# Shaping an antibody against UPF0250 protein COB30_24000

This site asks a binder to cover hydrophobic side chains while accommodating the lysines, arginines and acidic residues around them. It spans strands, helices and loops of UPF0250 protein COB30_24000, from an Ectothiorhodospiraceae bacterium. All structures and outcomes here are computed predictions, not measurements.

Target sequence: MSTDDTDNNGKNNGINNGNNGDRATNRNHSDDLESVIKYPCEFPVKAMGKNDAQLEAAVLDIIHRHAPGLKEGAIKTRPSSNGKYLSITITITAQNRAQLDAIYQELTDCERVLMAL

Starting antibody Fv: VH: QVQLQQSGAELVKPGASVKISCKASGYDFTKHFMNWVKQRPGKGLEWIGQIIPKDSEVNYNGKFKGKATLTADKSSSTAYMQFSSLTSEDSAVYFCARLGHTPDSDETYWGQGTTLTVSS VL: DIQMTQTTSSLSASLGDRVSISCRASQDISSFLNWYQQKPDGTVKLLIHYAKFLASGVPSRFSGSGFGTDYSLTITNLEQEDIATYFCQQLYDDPYTFGAGTKLEIK

A model of the two together, with the target as the first chain:
Amino acid sequence: MSTDDTDNNGKNNGINNGNNGDRATNRNHSDDLESVIKYPCEFPVKAMGKNDAQLEAAVLDIIHRHAPGLKEGAIKTRPSSNGKYLSITITITAQNRAQLDAIYQELTDCERVLMAL
Amino acid sequence: QVQLQQSGAELVKPGASVKISCKASGYDFTKHFMNWVKQRPGKGLEWIGQIIPKDSEVNYNGKFKGKATLTADKSSSTAYMQFSSLTSEDSAVYFCARLGHTPDSDETYWGQGTTLTVSS
Amino acid sequence: DIQMTQTTSSLSASLGDRVSISCRASQDISSFLNWYQQKPDGTVKLLIHYAKFLASGVPSRFSGSGFGTDYSLTITNLEQEDIATYFCQQLYDDPYTFGAGTKLEIK
């Protein structure tokens, strides 16, 4: 018996990152270009691990230390289709690349986080 | 530095079973999902499922549930995918992959692929 | 399941050209999208993650853009080594589905 639980209210969260205006730029020369996100921007940080409350607490602690003052509705959770894993998406206003790098480094170091996106 | 080394090509008959391996090195095998992907010519790529080796929990694409079995051996840092009751539709190249999506691209790695041919 | 559509199955271009390969999701995937290059020998390499970030070692002539449901990969100053098939993949929700691929040939 298999259960496909695909009800996921987070699919239409409307998160729009800061690269909205990036139409293929006319870069005719090789240079140190950038596909760098324009900051500040809304950035949905996603982490996945086993489906338990300790995962949520660990991820929220990491995010809050680097990006305090989350907006209402910034936190979305979705279980995987088999229910064993939990995906947590926290939308932050990312200020610069160093902030994002620090967040992802801590997520990668966190034992409870099995995948960060 | 991170490497995913897959077992060699397989030629098998319909109805047989096969087990493909993916040996990981250069990272903590037990901490990250291992993913499996099927590629048939002209059919693109299909995600089969993922396993976390620490506790052998598996999340399957429903299309492959009952067809593929994902396992892992922590002591050898090797993930396995086994098929049973093979048909010609199972002929494909199969990849293992550690997938991640972070600002640092070091989180995504693919094995070299294993060709499976099911021929009568 | 989230469907990923790459409507162009193949395209031909000249050395030095600019090309864009599109990928559309059947729903908003919040930029959880990777682009991959598969060389003719079958090896697969990450080019772009989170829709816009270049993977380590990828030339800056590759770039990614888009949001919501519509994404694209742009390659400028095409080189011979860019002969490959390009796939998008969403990592928003399982099953983590792929586009059908776009084969690029240099004429």

Numbering runs sequentially along each chain, without an antibody numbering scheme. Each design is built from the incumbent, the best design so far, and compared with it.

## Heavy-chain glycine 100 to methionine

With heavy-chain glycine 100 changed to methionine, predicted binding is about the same. The CDR-H3 glycine only grazes target Ala116 and Leu117, whereas methionine packs against Leu117. However, the pose shifts, and heavy-chain His101 and Glu57 lose backbone hydrogen bonds to target Ala116 and Tyr85, respectively. Gain and loss may cancel, and the incumbent stays.

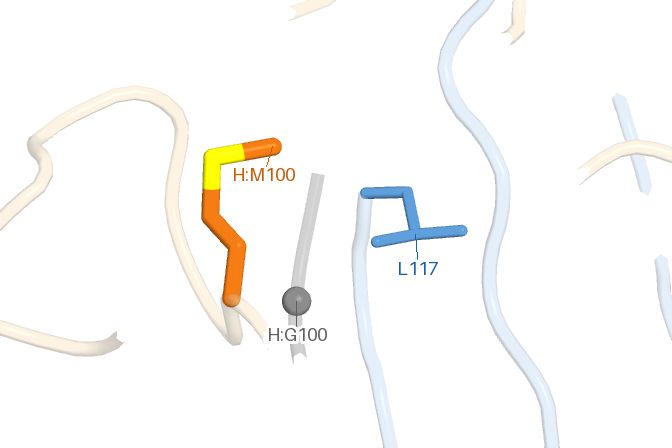
Heavy-chain glycine 100 (gray, overlaid on the new pose) to methionine (orange), beside target Leu117 (blue). Only one of the repeated predictions is pictured each time, with dashes for its possible hydrogen bonds; the text follows the consensus of the predictions, so the two can differ.

## Light-chain tyrosine 50 to phenylalanine

Once light-chain tyrosine 50 becomes phenylalanine, binding is expected to stay level with the incumbent. Either ring at this CDR-L2 position rests on target Phe43 and Pro44, suggesting that the tyrosine hydroxyl contributes little. The mutation is not kept.

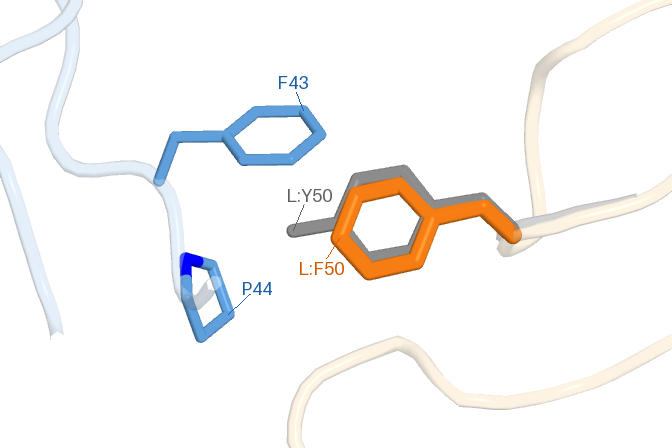
Light-chain tyrosine 50 to phenylalanine, overlaid on the new pose with target Phe43 and Pro44.

## Heavy-chain aspartate 55 to phenylalanine and valine 58 to alanine

As a result of these CDR-H2 mutations, predicted affinity decreases. In the incumbent, heavy-chain Asp55 forms a salt bridge with target Lys50, and the heavy-chain Val58 backbone hydrogen-bonds to target Asn82. The variant cannot be placed reliably and is dropped. Losing the charge pair is a plausible cause, but neither mutation is tested alone.

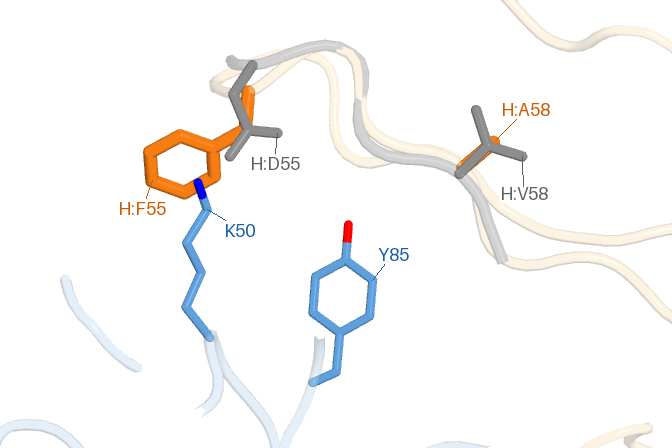
Heavy-chain aspartate 55 to phenylalanine and valine 58 to alanine, laid onto the earlier pose with target Lys50 and Tyr85.

## Heavy-chain proline 103 to phenylalanine and aspartate 104 to glycine

Relative to the incumbent, this CDR-H3 pair strengthens the modelled association. Proline packs against target Arg97 and Tyr104, with a backbone hydrogen bond to Arg97. Phenylalanine gives up that bond but extends the packing to target Phe43 and Leu100. Position 104 stays peripheral, brushing target Arg97 as aspartate and Asp101 and Gln105 as glycine.

The ring may fill a hydrophobic patch between helix and strand, while glycine may help the loop adjust. Their contributions are not separated here, and both mutations are carried forward.

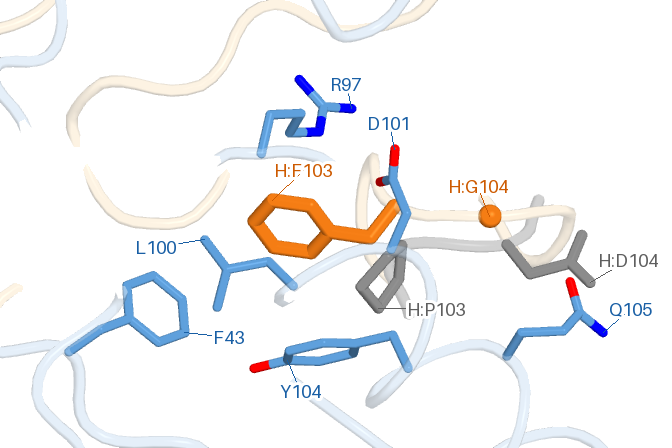
Heavy-chain proline 103 to phenylalanine and aspartate 104 to glycine, among target Phe43, Arg97, Leu100 and Tyr104.

## Light-chain phenylalanine 53 to asparagine

The design changing light-chain phenylalanine 53 to asparagine is predicted to be the weaker binder. The CDR-L2 ring lies against target Ile37 and Phe43, while asparagine finds no lasting contact. A small polar amide is probably a poor cover for these nonpolar side chains, and phenylalanine stays.

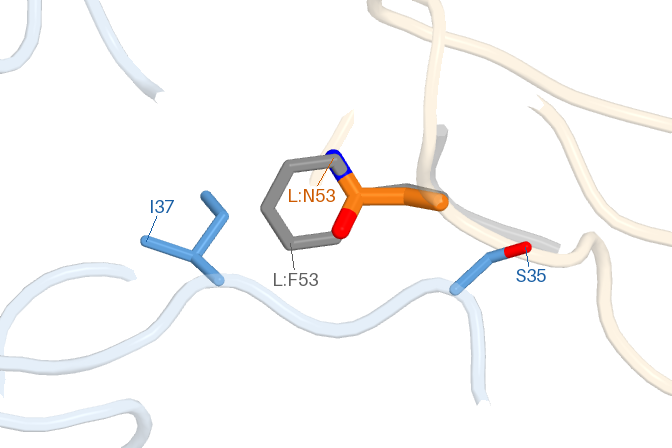
Light-chain phenylalanine 53 to asparagine, overlaid on the new pose with target Ser35 and Ile37.

## Heavy-chain lysine 31 to tyrosine and light-chain serine 30 to valine

Under these mutations, computed binding is worse. In CDR-H1, lysine's hydrogen bond to the target Thr108 backbone gives way to tyrosine packing and hydrogen bonding with target Glu111. In CDR-L1, valine packs against target Pro44, which serine only skims. These contacts do not explain the decline. Neither mutation is kept.

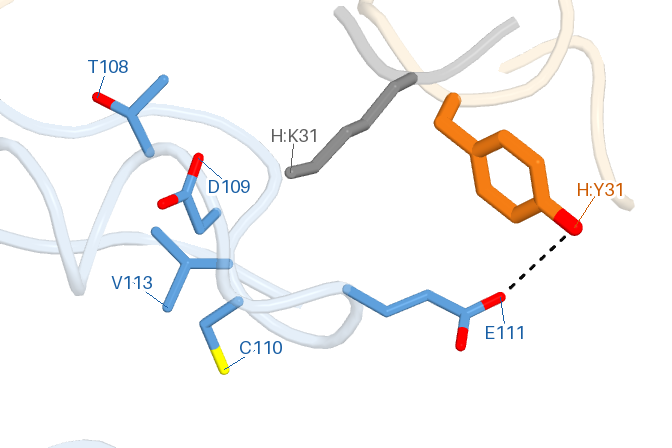
Heavy-chain lysine 31 to tyrosine, near target Thr108, Asp109 and Glu111.

## Heavy-chain threonine 102 to aspartate and light-chain lysine 52 to serine

With both mutations in place, binding is expected to fall below the incumbent's. The CDR-H3 threonine lightly touches target Arg97, but aspartate makes no stable contact despite its complementary charge. In CDR-L2, serine loses most of lysine's packing against target Ile37, perhaps because it is too short. Either mutation could be responsible, and both are dropped.

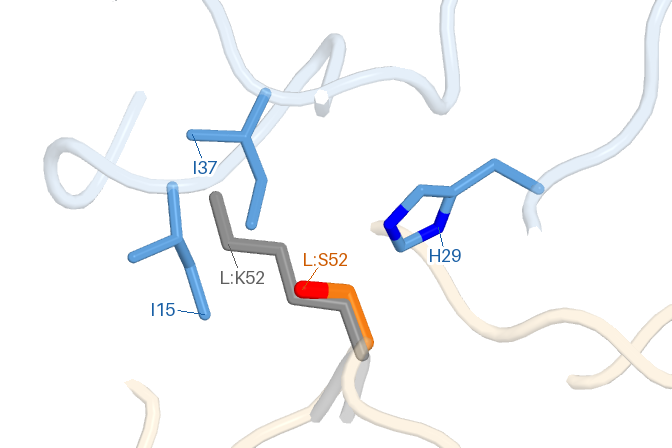
Light-chain lysine 52 to serine, overlaid on the new pose with target Ile15, His29 and Ile37.

## Heavy-chain phenylalanine 103 to histidine and light-chain aspartate 94 to glutamine

These mutations lower the predicted affinity. Histidine still lies against target Phe43 and Tyr104 and hydrogen-bonds to Arg97, but no longer packs with Arg97 or Leu100. In CDR-L3, glutamine abandons aspartate's hydrogen bonds to the backbone and side chain of target Ser81 and merely grazes Met48. Both losses could matter, and the incumbent stays.

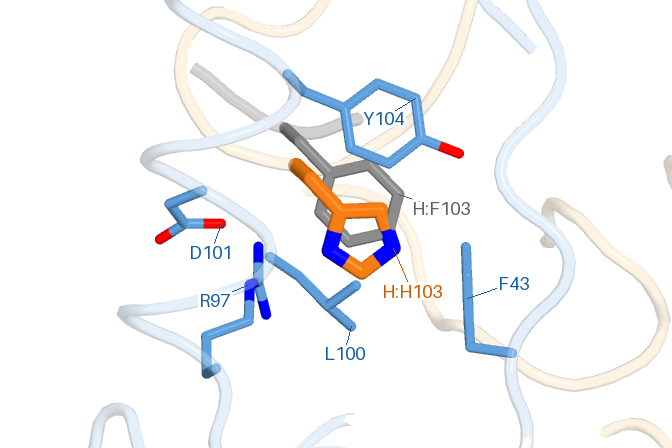
Heavy-chain phenylalanine 103 to histidine, among target Phe43, Arg97, Leu100 and Tyr104.

## Heavy-chain asparagine 59 to leucine and threonine 102 to tyrosine

This design is predicted to bind about as well as the incumbent. In CDR-H2, leucine keeps asparagine's contact with target Asn82 and adds Ser80. In CDR-H3, tyrosine turns a glancing contact with target Arg97 into packing and a hydrogen bond. Heavy-chain Glu57 stops packing against target Lys84, which may offset these gains. Neither mutation is adopted.

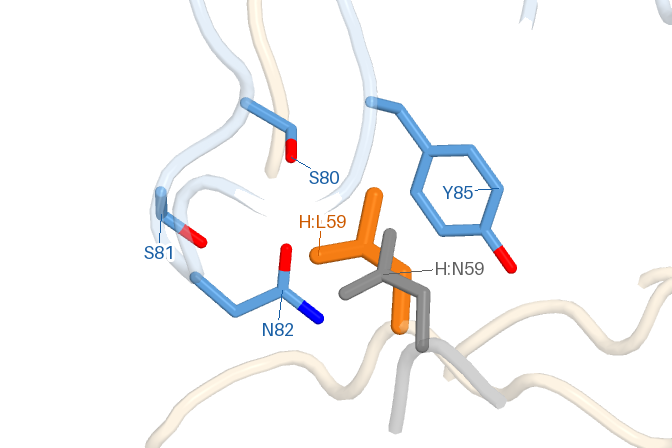
Heavy-chain asparagine 59 to leucine, beside target Ser80, Ser81, Asn82 and Tyr85.

## Heavy-chain lysine 31 to aspartate and phenylalanine 33 to aspartate

Relative to the incumbent, these CDR-H1 mutations greatly weaken the predicted association. The lysine hydrogen-bonds to the target Thr108 backbone, and the phenylalanine nestles among target Met48, Tyr85, Leu114 and Met115. The variant has no dependable pose and is dropped. A carboxylate would probably be costly to bury in that cluster, and heavy-chain Asp31 might also repel target Asp109 and Glu111.

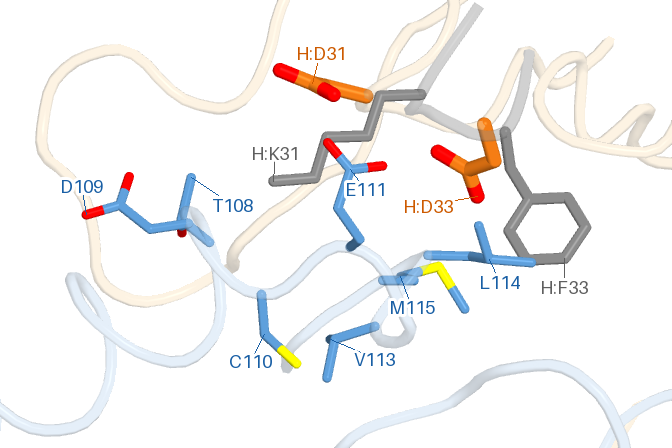
Heavy-chain lysine 31 and phenylalanine 33 to aspartate, laid onto the earlier pose with target Thr108, Glu111, Leu114 and Met115.

## Heavy-chain aspartate 106 to leucine

With heavy-chain aspartate 106 changed to leucine, modelled binding is worse. This CDR-H3 position trades packing against target Thr108 for Arg97. The pose shifts, gaining some contacts while heavy-chain Val58 and Asn59 lose their hold on target Asn82, and heavy-chain Glu57 its packing with target Lys84. The cost may therefore arise away from the mutation. Aspartate stays.

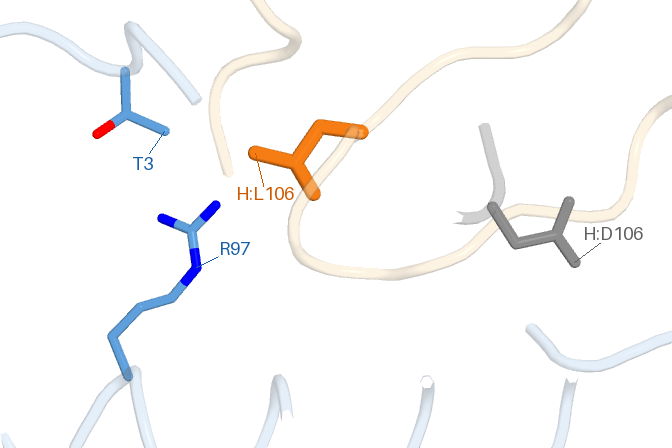
Heavy-chain aspartate 106 to leucine, overlaid on the new pose with target Thr3 and Arg97.

## Light-chain tyrosine 96 to histidine

Once light-chain tyrosine 96 becomes histidine, binding is expected to decrease. The CDR-L3 tyrosine just reaches target Met48 and Met115, while the smaller, more polar histidine has no persistent contact. Even light coverage of these methionines may help, although heavy-chain Asn59 also loses its packing with target Asn82. The incumbent stays.

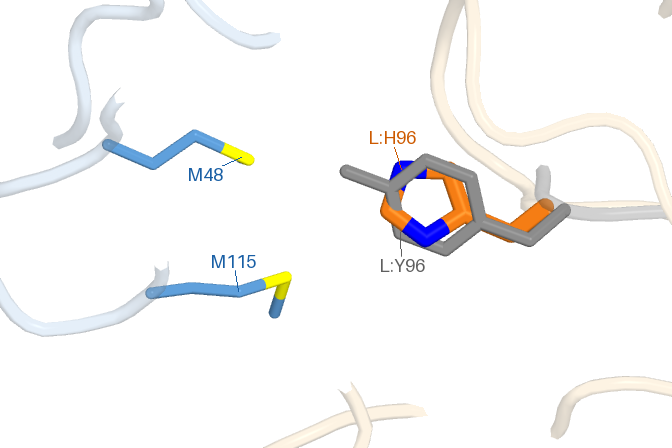
Light-chain tyrosine 96 to histidine, beside target Met48 and Met115.

## Heavy-chain phenylalanine 103 to asparagine

As a result of changing heavy-chain phenylalanine 103 to asparagine, predicted affinity decreases. Packing against target Phe43, Arg97, Leu100 and Tyr104 dwindles to faint contact with Asp101 and Tyr104. Heavy-chain His101 regains its backbone hydrogen bond with target Ala116, apparently without compensating. This single mutation supports a role for the ring itself, which is retained.

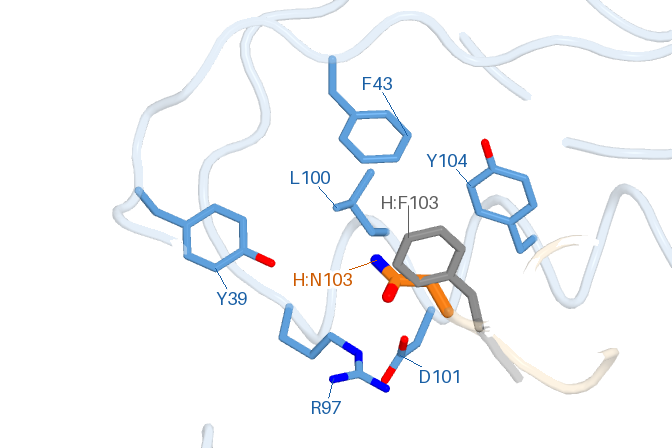
Heavy-chain phenylalanine 103 to asparagine, among target Phe43, Arg97, Leu100, Asp101 and Tyr104.

## Light-chain tyrosine 50 to histidine

Relative to the incumbent, light-chain tyrosine 50 to histidine strengthens the computed association. Tyrosine rests on target Phe43 and Pro44. Histidine packs against target Phe43 and Leu117 and hydrogen-bonds to the backbones of Pro44 and Leu117. Since phenylalanine makes little difference in an earlier design, the benefit probably comes from the ring nitrogens more than from losing the hydroxyl. This design becomes the incumbent.

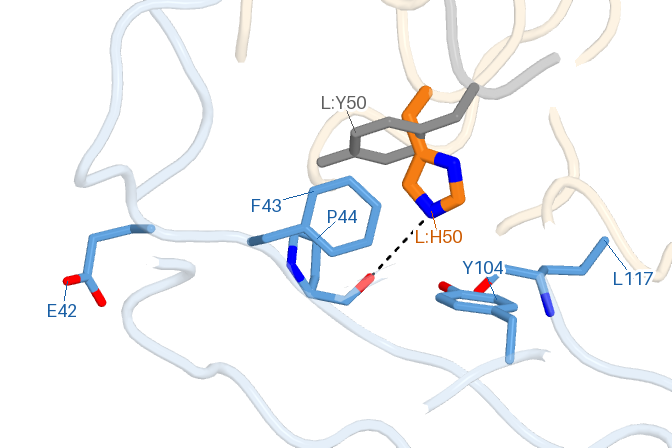
Light-chain tyrosine 50 to histidine, beside target Phe43, Pro44 and Leu117.

## Light-chain leucine 54 to isoleucine

The design changing light-chain leucine 54 to isoleucine is predicted to be neither appreciably stronger nor weaker. Neither CDR-L2 side chain steadily engages the target, which fits the neutral result. Leucine stays.

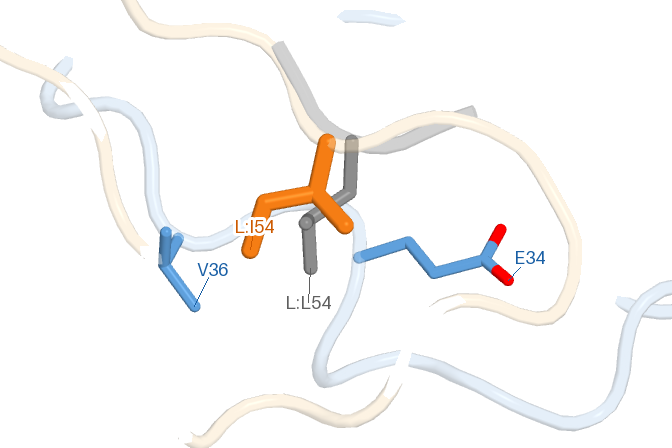
Light-chain leucine 54 to isoleucine, with target Glu34 and Val36.

## Heavy-chain isoleucine 52 to aspartate

With heavy-chain isoleucine 52 changed to aspartate, predicted binding is better. Aspartate preserves this CDR-H2 position's packing against target Tyr85 and Leu114 and adds a salt bridge to Lys50. Heavy-chain Phe33 also gains a backbone-to-backbone hydrogen bond with target Leu114. The nearby lysine probably makes a charge worthwhile at this hydrophobic edge, and the mutation is kept.

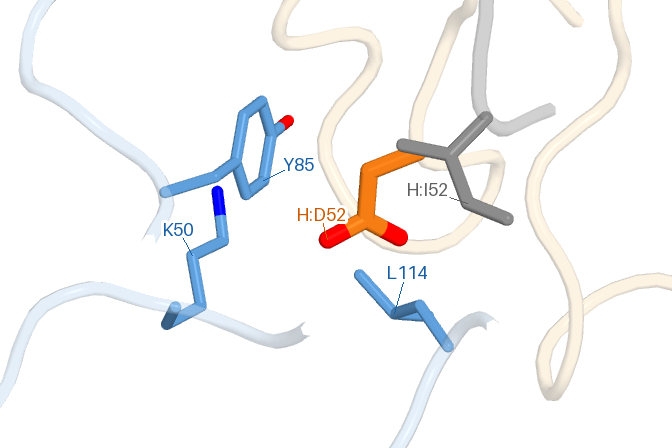
Heavy-chain isoleucine 52 to aspartate, beside target Lys50, Tyr85 and Leu114.

## The resulting antibody

The best design combines heavy-chain isoleucine 52 to aspartate, proline 103 to phenylalanine and aspartate 104 to glycine with light-chain tyrosine 50 to histidine. It is predicted to bind far better than the starting antibody, with a confidently modelled interface.

Final sequence: VH: QVQLQQSGAELVKPGASVKISCKASGYDFTKHFMNWVKQRPGKGLEWIGQIDPKDSEVNYNGKFKGKATLTADKSSSTAYMQFSSLTSEDSAVYFCARLGHTFGSDETYWGQGTTLTVSS VL: DIQMTQTTSSLSASLGDRVSISCRASQDISSFLNWYQQKPDGTVKLLIHHAKFLASGVPSRFSGSGFGTDYSLTITNLEQEDIATYFCQQLYDDPYTFGAGTKLEIK

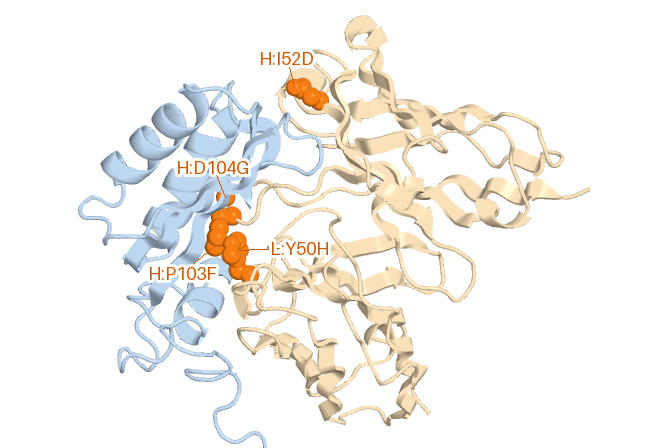
The final complex, with the target pale blue, the antibody pale orange and the mutated side chains as orange spheres.

## What this target wants

The predictions favor aromatic cover for the hydrophobic patches: heavy-chain Phe103 against target Phe43, Leu100 and Tyr104, and light-chain Phe53 against target Ile37 and Phe43. Heavy-chain Phe33 and light-chain Tyr96 cover the patch around target Met115, although Phe33 is tested only in a pair.

Polar groups are favored where they add a partner while preserving packing, as light-chain His50 does with the target Pro44 backbone and heavy-chain Asp52 does with target Lys50. The final model also pairs heavy-chain Asp55 and Glu57 with target Lys50 and Lys84, and light-chain Asp93 and Asp94 with target Arg78 and Ser81, though none of these is tested alone.

The predictions argue against replacing the interface phenylalanines with small polar or charged residues, and more tentatively against removing acids that already have partners. Extra bulk alone is unreliable, because a new contact can shift the pose and cost others elsewhere.